Designing a minibinder against the YfcL protein of Catenovulum

The site on YfcL, a protein from the marine bacterium Catenovulum, sets a mixed chemical problem. A greasy helical surface of leucine, valine and phenylalanine needs covering, but acidic residues fringe it, an arginine sits within it, and a nearby loop offers exposed backbone. A binder must bury oily side chains while giving the charges and backbone suitable partners. Every structure and binding effect described here is a computational inference, not an experimental observation.

Target sequence: MQQAQEFLDEIENKLDALVANADEDTLFTSGYLRGHIMLAAGYLENDNKMTIDNIISATNDSLEKAIAAGELSDEDQVLVKSLWASLL
Starting design: MPSFQIIVRPLANIKGTYFVIAREIESKLIVATLKYDAETGEFYVLYYDVDDEELEEIESEVREIIAKL

Co-folded model of the target and the binder:
Amino acid sequence: MQQAQEFLDEIENKLDALVANADEDTLFTSGYLRGHIMLAAGYLENDNKMTIDNIISATNDSLEKAIAAGELSDEDQVLVKSLWASLL
Amino acid sequence: MPSFQIIVRPLANIKGTYFVIAREIESKLIVATLKYDAETGEFYVLYYDVDDEELEEIESEVREIIAKL
């Protein structure tokens, strides 16, 4: 629990630093990714299953479902996935 | 003076649905992310770090922005 919260805090710090000087595409991709991470973490916390591995797995699943539903252009998919990889 | 910058982007292949990012102007931080379905008028909140009154203000502004598209 504490290690997972520290993982999230560090992700939030990295995203906060990124958006301070971001253009609109970077704001969108970071906000999109942040939303999925925090939603997944919230569900895991409610179920007492919040671990680093579960956050990563649930975020990947959430992004894949959203992409399969057609939420992102091909370009935005690449940007979101690249940003997510950079945070791990 | 507006407190939030609202960024609205249509989802690429889902008609009438929008992704919304609220950025607090003073801090420049993203403080809310939402999806909005213009057909039903419903929001789905992914994340917020503002109080409920501020979230309602953000939602109200989003409705106005999208109504003018």

On the starting 69-residue binder, Ile7, Phe19 and Ile21 on neighboring strands cover target Leu27, Phe28 and Gly31. Arg9 pairs with target Asp25 and Asp76, and Lys35 with target Glu71. The binder loop at Ala12 and Asn13 makes backbone hydrogen bonds to target Glu71 and Gly70. Tyr44, Leu46 and Tyr47 reach target Leu39, His36, Arg34 and Met38. This design is the first parent.

1. Trial 1 makes the replacements Leu11Val, Val45Ile and Tyr47Met in the starting design. The trio is predicted to bind worse, so the parent stays. Tyr47, on strand 4, hydrogen-bonds to target Arg34 and covers Met38; Met47 only grazes them. Val11 keeps its contact with target Glu71, and Ile45 adds little at Leu39. Losing the polar partner for Arg34 may contribute.

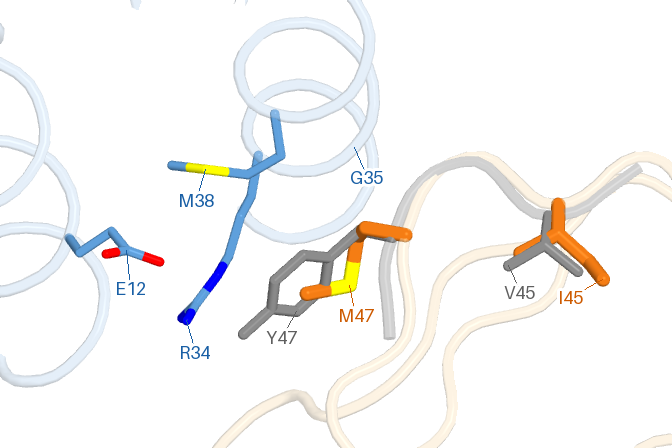
Tyr47Met and Val45Ile near target Glu12, Arg34, Gly35 and Met38, with old side chains gray, new ones orange and target residues blue. Throughout, dashed lines are the polar contacts of just the one model drawn; the discussion ignores those that don't recur across predictions.

2. Trial 2 makes the replacements Ile7Leu, Arg23Lys and Tyr44Phe. The set outperforms the parent in silico and is carried forward as the new parent. On strand 1, Leu7 touches target Glu24 and Phe28 as well as Leu27, the only one of the three that Ile7 met. Lys23 keeps its side-chain hydrogen bonds to the backbone of target Val19 and Ala20, and Phe44 still covers Leu39. Fuller oily contact at position 7 is a plausible reason, though the three changes are not separated.

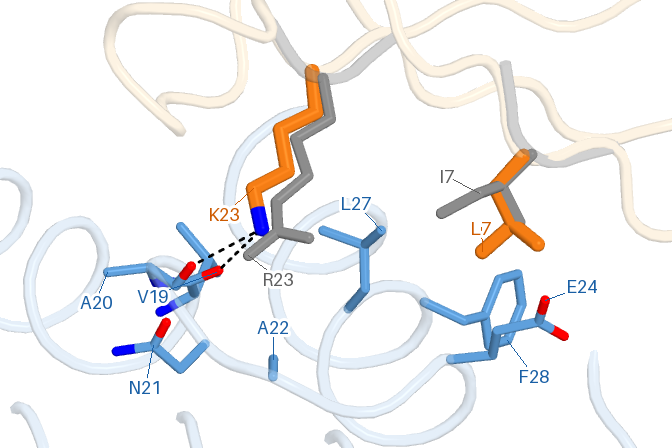
Arg23Lys and Ile7Leu beside target Val19, Ala20, Glu24, Leu27 and Phe28.

3. Trial 3 makes the replacements Leu11Tyr, Asn13Phe and Ile30Asn. A predicted loss follows, and the parent stays. Ile30, in a loop, rests on target Val19 and Leu27. Asn30 gains a hydrogen bond to Arg34 but gives up Leu27. Phe13 keeps the backbone bond to target Gly70 and reaches Ser73, while Tyr11 stays on Glu71. A polar side chain probably suits the oily patch at position 30 poorly.

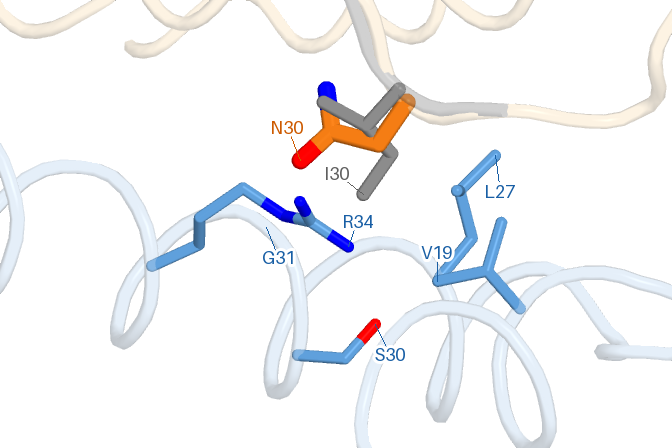
Ile30Asn near target Val19, Leu27, Gly31 and Arg34.

4. Trial 4 makes the replacements Ile14Met and Lys28Gln. Together they are predicted to bind more weakly, leaving the parent in place. Ile14 touches target Ala69, Gly70 and Glu71, whereas Met14 keeps only Glu71. Gln28 has looser contact than Lys28 around target Ala20, and nearby Lys23 loses its bond to the Ala20 backbone. The thinner contact at both sites may explain the result.

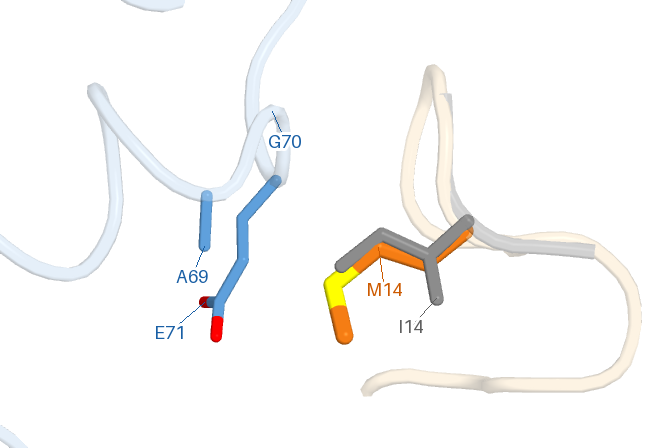
Ile14Met at target Ala69, Gly70 and Glu71.

5. Trial 5 makes the replacements Phe19Tyr, Lys28Leu and Lys35His. The combination is expected to hurt binding badly; the parent stays. Tyr19 still covers target Phe28 and Tyr32 and even gains side-chain hydrogen bonds to the backbone of Gly31 and Tyr32. Leu28 keeps Ala20. At position 35, however, the salt bridge from Lys35 to target Glu71 gives way to a faint touch by His35. That lost charge pairing is one likely cause.

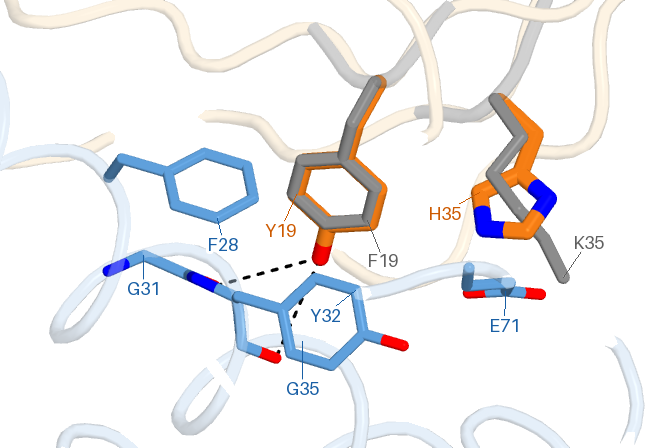
Phe19Tyr and Lys35His around target Phe28, Gly31, Tyr32 and Glu71.

6. Trial 6 makes the replacements Ala12His, Asn13Gln and Lys28Asn. This version underperforms the parent in silico and is set aside. His12 and Gln13 keep the loop's backbone bonds to target Glu71 and Gly70, and Asn28 gains a side-chain bond to the Ala20 backbone. Lys23, though unchanged, loses its bonds to Val19 and Ala20 and its contact with Leu27. The contacts do not show which replacement is responsible.

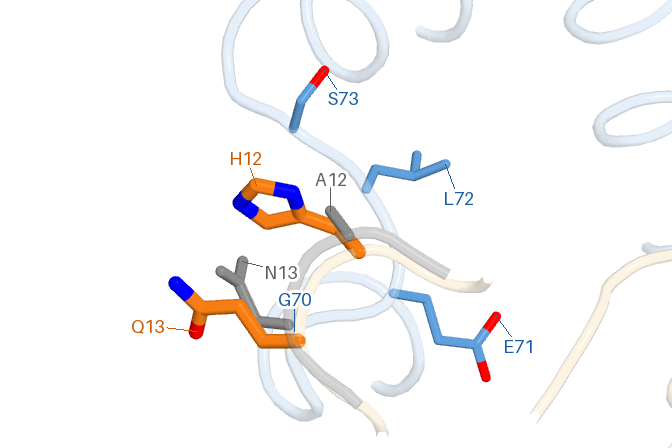
Ala12His and Asn13Gln at the target loop of Gly70, Glu71, Leu72 and Ser73.

7. Trial 7 makes the replacements Ile30Met, Leu46Gln and Tyr47Asn. A large predicted loss results, and the parent stays. Met30 actually spreads over more of the target, adding Ser30, Gly31 and Arg34 to Val19 and Leu27. On strand 4, Gln46 loses the His36 contact of Leu46, and Asn47 loses both the contact and the hydrogen bond that Tyr47 makes to Arg34. Smaller or more polar groups on strand 4 probably outweigh the extra reach of Met30.

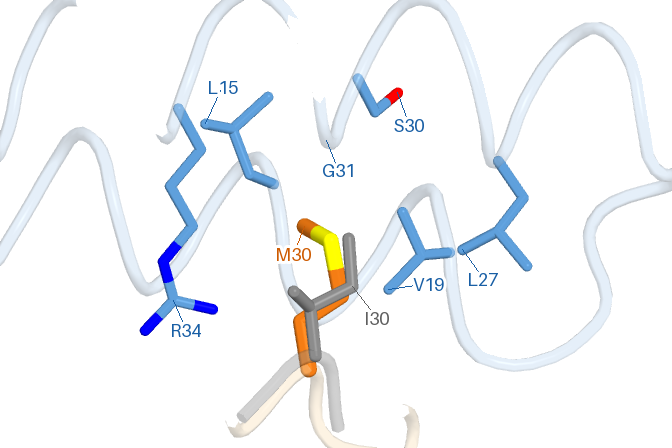
Ile30Met over target Val19, Leu27, Gly31 and Arg34.

8. Trial 8 makes the replacements Lys35Arg and Phe44Ile. The pair is predicted to bind far worse, so neither is kept. Arg35 preserves the salt bridge to target Glu71. Ile44, by contrast, has no steady contact, where Phe44 covers target Leu39, and Leu46 beside it loses His36. The missing aromatic ring at position 44 is the likelier weakness.

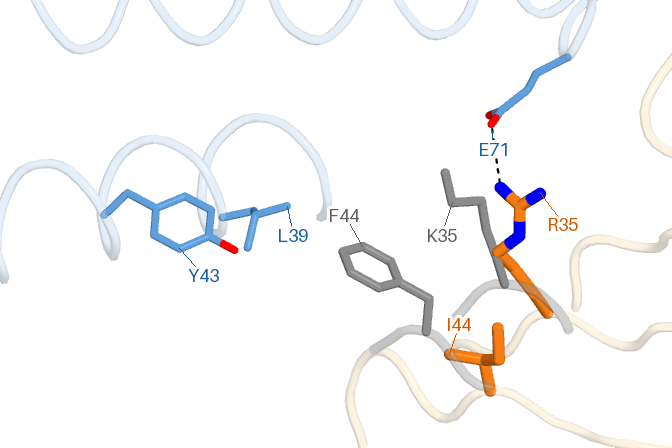
Lys35Arg and Phe44Ile near target Glu71, Leu39 and Tyr43.

9. Trial 9 makes the replacements Gln5Glu and Lys23Ser. Binding is predicted to be weaker, and the parent is retained. Ser23 is too short to keep the side-chain hydrogen bonds that Lys23 makes to the backbone of target Val19 and Ala20, and it only brushes Leu27. Glu5 loses a marginal touch on Leu27. The lost bonds at position 23 offer a reasonable explanation.

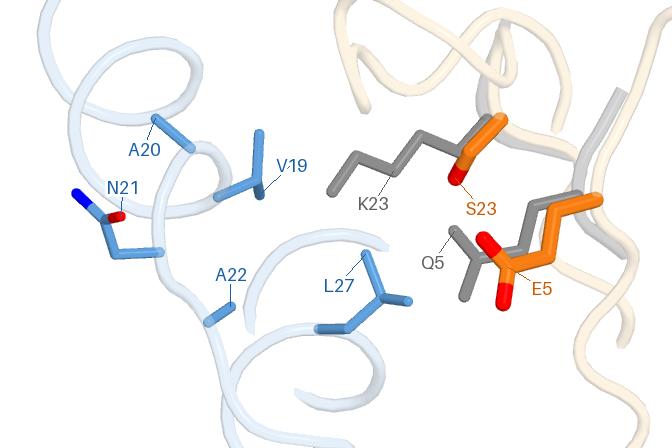
Lys23Ser and Gln5Glu near target Val19, Ala20 and Leu27.

10. Trial 10 makes the replacements Phe19Lys and Leu46Ile. They bring a large predicted loss, and the parent stays. Lys19 gains a salt bridge to target Asp76 and keeps Phe28 but abandons Tyr32, which Phe19 covers. Ile46 keeps Gly35 and loses His36, and Phe44 slips off Leu39. The new charge pairing seems not to repay the lost aromatic and oily cover.

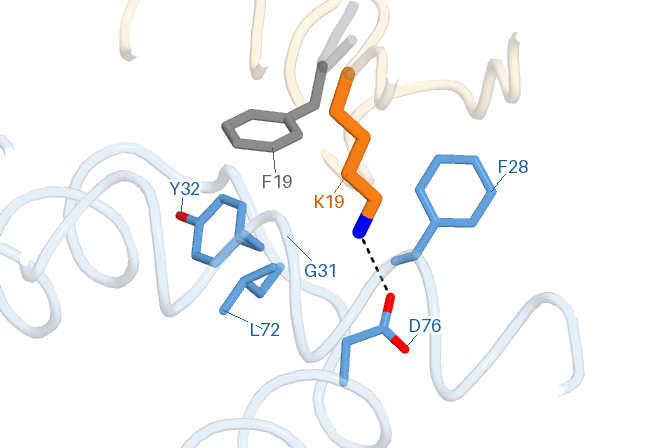
Phe19Lys among target Phe28, Gly31, Tyr32 and Asp76.

11. Trial 11 makes the replacements Leu7Ile, Lys15Asp and Lys23Arg. This set is predicted to bind worse than the parent, which remains. Ile7 again meets only target Leu27, giving up the Glu24 and Phe28 contacts of Leu7. Arg23 keeps every contact of Lys23, and position 15 touches nothing steadily before or after. The narrower cover from Ile7 is a fair suspect.

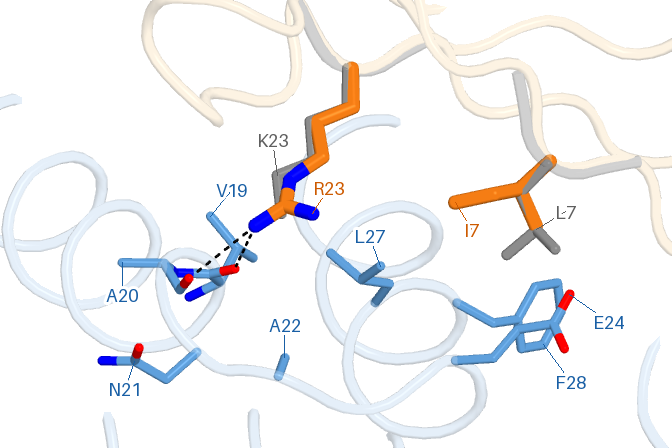
Lys23Arg and Leu7Ile beside target Val19, Ala20, Glu24, Leu27 and Phe28.

12. Trial 12 makes the replacements Leu7Trp, Ala12Val and Phe19Met. The outcome is a predicted loss, and a large one; the parent stays. Trp7 touches the same target residues as Leu7, and Val12 keeps the backbone bond to Glu71 along with Leu72 and Ser73. Met19 holds Tyr32 but loses Phe28. Loss of the aromatic ring at position 19 may matter, though the bulk of Trp7 could also be at fault.

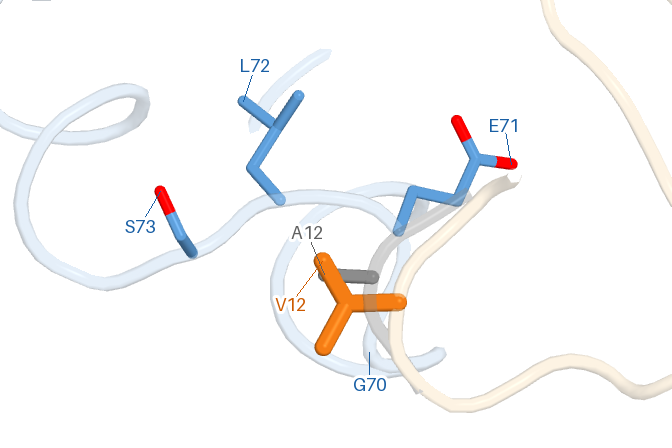
Ala12Val at target Gly70, Glu71, Leu72 and Ser73.

13. Trial 13 makes the replacements Leu7Lys, Lys23Tyr and Leu29Met. In silico it falls far behind the parent, which is kept. Lys7 pairs with target Glu24 but loses Phe28. Tyr23 rests on Val19 and Leu27 without the backbone hydrogen bonds of Lys23, and Met29 only grazes Asp16, which Leu29 covers. Charge in the oily patch and the missing bonds at position 23 may both contribute.

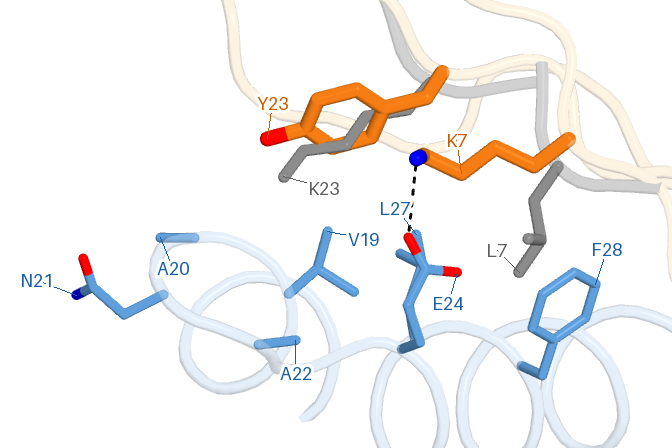
Lys23Tyr and Leu7Lys near target Val19, Ala20, Glu24, Leu27 and Phe28.

14. Trial 14 makes the replacements Leu7Val and Ile30Leu. The double change is predicted to bind less well, and the parent stays. Val7 keeps target Glu24 but loses Leu27 and Phe28, a likely consequence of its smaller size. Leu30 spreads thinly over Val19, Leu27, Gly31 and Arg34, where Ile30 sits firmly on the first two.

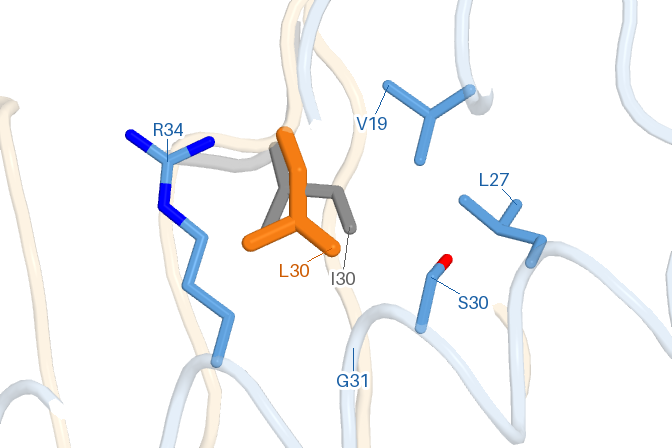
Ile30Leu near target Val19, Leu27, Gly31 and Arg34.

15. Trial 15 makes the replacements Leu11Arg, Phe19Glu and Thr33Ser. A severe predicted loss follows; the parent stays. Arg11 adds a salt bridge to target Glu71. Glu19 still touches Phe28 and Tyr32 but brings a negative charge near that same Glu71. Ser33 swaps the Gly31 contact of Thr33 for a side-chain bond to its backbone. Like charges repel, so Glu19 is a probable contributor.

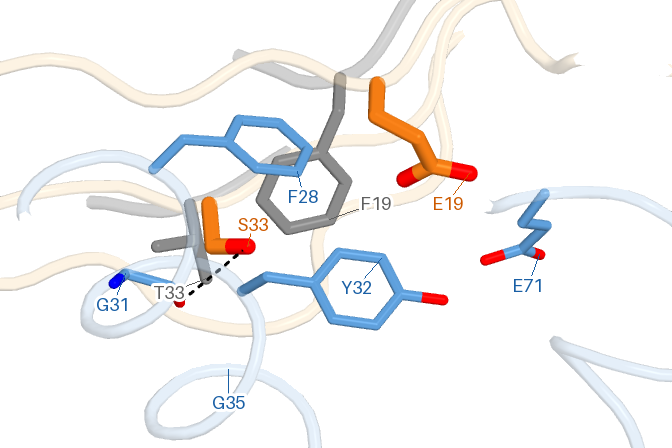
Phe19Glu and Thr33Ser around target Phe28, Gly31, Tyr32 and Glu71.

16. Trial 16 makes the replacements Ile21Val and Ile30Val. The pair is predicted to bind better and becomes the new parent. Val21 keeps target Leu27 and Gly31 but drops Phe28; Val30 keeps Val19 and exchanges Leu27 for Arg34. Tyr47 also loses its hydrogen bond to Arg34. The contacts, fewer if anything, do not explain the gain, and the two changes cannot be told apart.

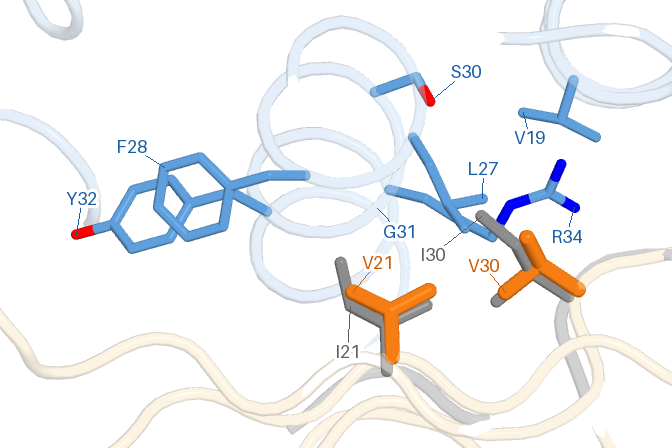
Ile30Val and Ile21Val near target Val19, Leu27, Phe28, Gly31 and Arg34.

17. Trial 17 makes the replacements Leu7Val, Phe44Met and Val45Met. It underperforms the parent, again by prediction, and is not carried forward. Val7 holds target Glu24 and Leu27 but loses Phe28. Met44 and Met45 merely brush Leu39, which Phe44 covers well, and Leu46 loses His36. Weaker oily cover at both ends of the site is the probable reason.

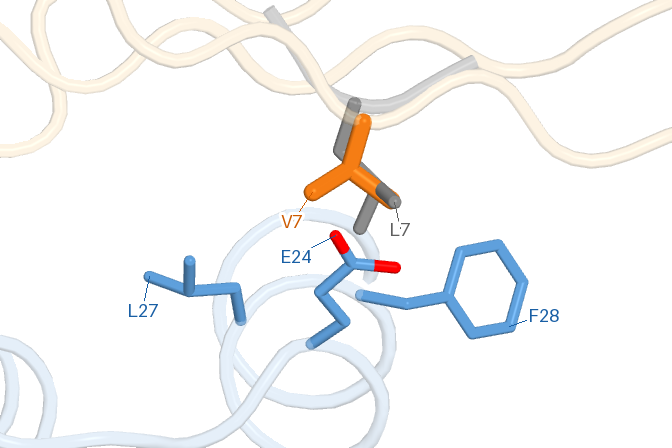
Leu7Val beside target Glu24, Leu27 and Phe28.

18. Trial 18 makes the replacements Ala12Pro and Thr33Ala. Predicted binding is essentially level with the parent, which stays. Pro12 loses the backbone hydrogen bond to target Glu71 and the Ser73 contact, yet still touches Glu71 and Leu72. Ala33 has only slight contact with Gly31 and Gly35. Why these losses appear to cost nothing is not clear from the contacts.

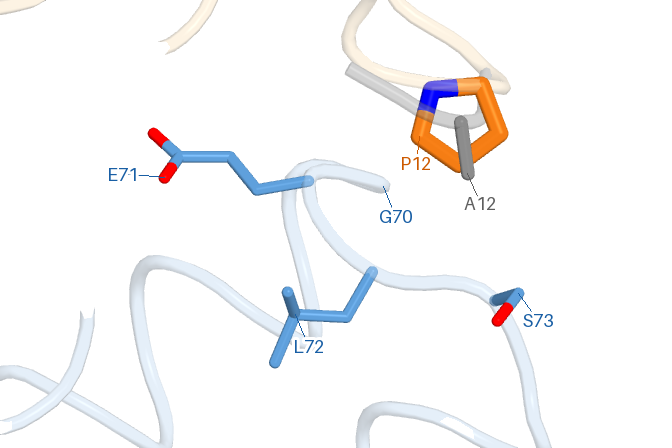
Ala12Pro at target Gly70, Glu71, Leu72 and Ser73.

19. Trial 19 makes the replacements Leu11Arg, Leu29Arg and Phe44Tyr. The trio is predicted to bind far more weakly, so the parent stands. Arg11 and Arg29 form salt bridges to target Glu71 and Asp16, but Arg29 also lies close to Arg34, a like charge. Tyr44 still covers Leu39. That repulsion may offset the new pairings.

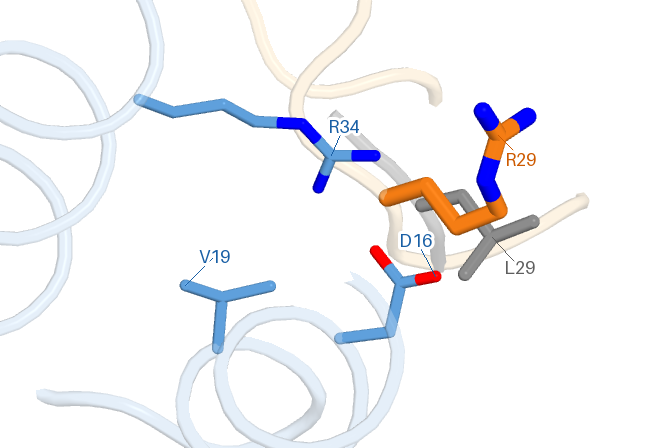
Leu29Arg between target Asp16, Val19 and Arg34.

The best design is therefore the parent from trial 16, carrying Ile7Leu, Ile21Val, Arg23Lys, Ile30Val and Tyr44Phe. It is predicted to bind far better than the starting design.

Final design: MPSFQILVRPLANIKGTYFVVAKEIESKLVVATLKYDAETGEFFVLYYDVDDEELEEIESEVREIIAKL

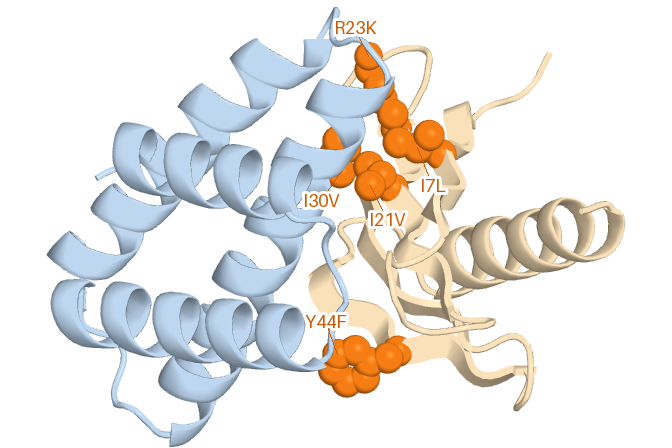
The final complex, with target pale blue, binder pale orange and the side chains changed from the start shown as orange spheres.

What this target wants from a binder, as far as the predictions go, is oily cover of fitting size with a few well-placed polar groups. Every trial combines replacements, so each lesson is a tendency rather than a proven single effect.

At position 7, the predictions favor leucine over target Leu27 and Phe28; sets with isoleucine, valine, tryptophan or lysine there all fare worse. Position 19 favors phenylalanine, since every set that replaces it loses heavily. Position 44 also favors phenylalanine against target Leu39, with tyrosine, methionine and isoleucine appearing only in weaker sets. Position 30 favors compact, branched valine over asparagine, methionine or leucine, and valine at 21 arrives in the same favorable step. Leucine at 46 looks worth keeping.

Among polar positions, 23 favors lysine, whose side chain bonds to the backbone of target Val19 and Ala20; arginine makes the same contacts, so the preference between them is uncertain. Lysine at 35, facing target Glu71, is the safe choice. Tyrosine at 47 is favored over methionine or asparagine, though its hydrogen bond to Arg34 seems dispensable. The loop at 12 tolerates proline when paired with alanine at 33.

Avoid trading central oily side chains for charge, even when a new salt bridge forms, and avoid placing negative charge near target Glu71 or positive charge near target Arg34. An added contact alone is a poor guide: several weaker sets gain one.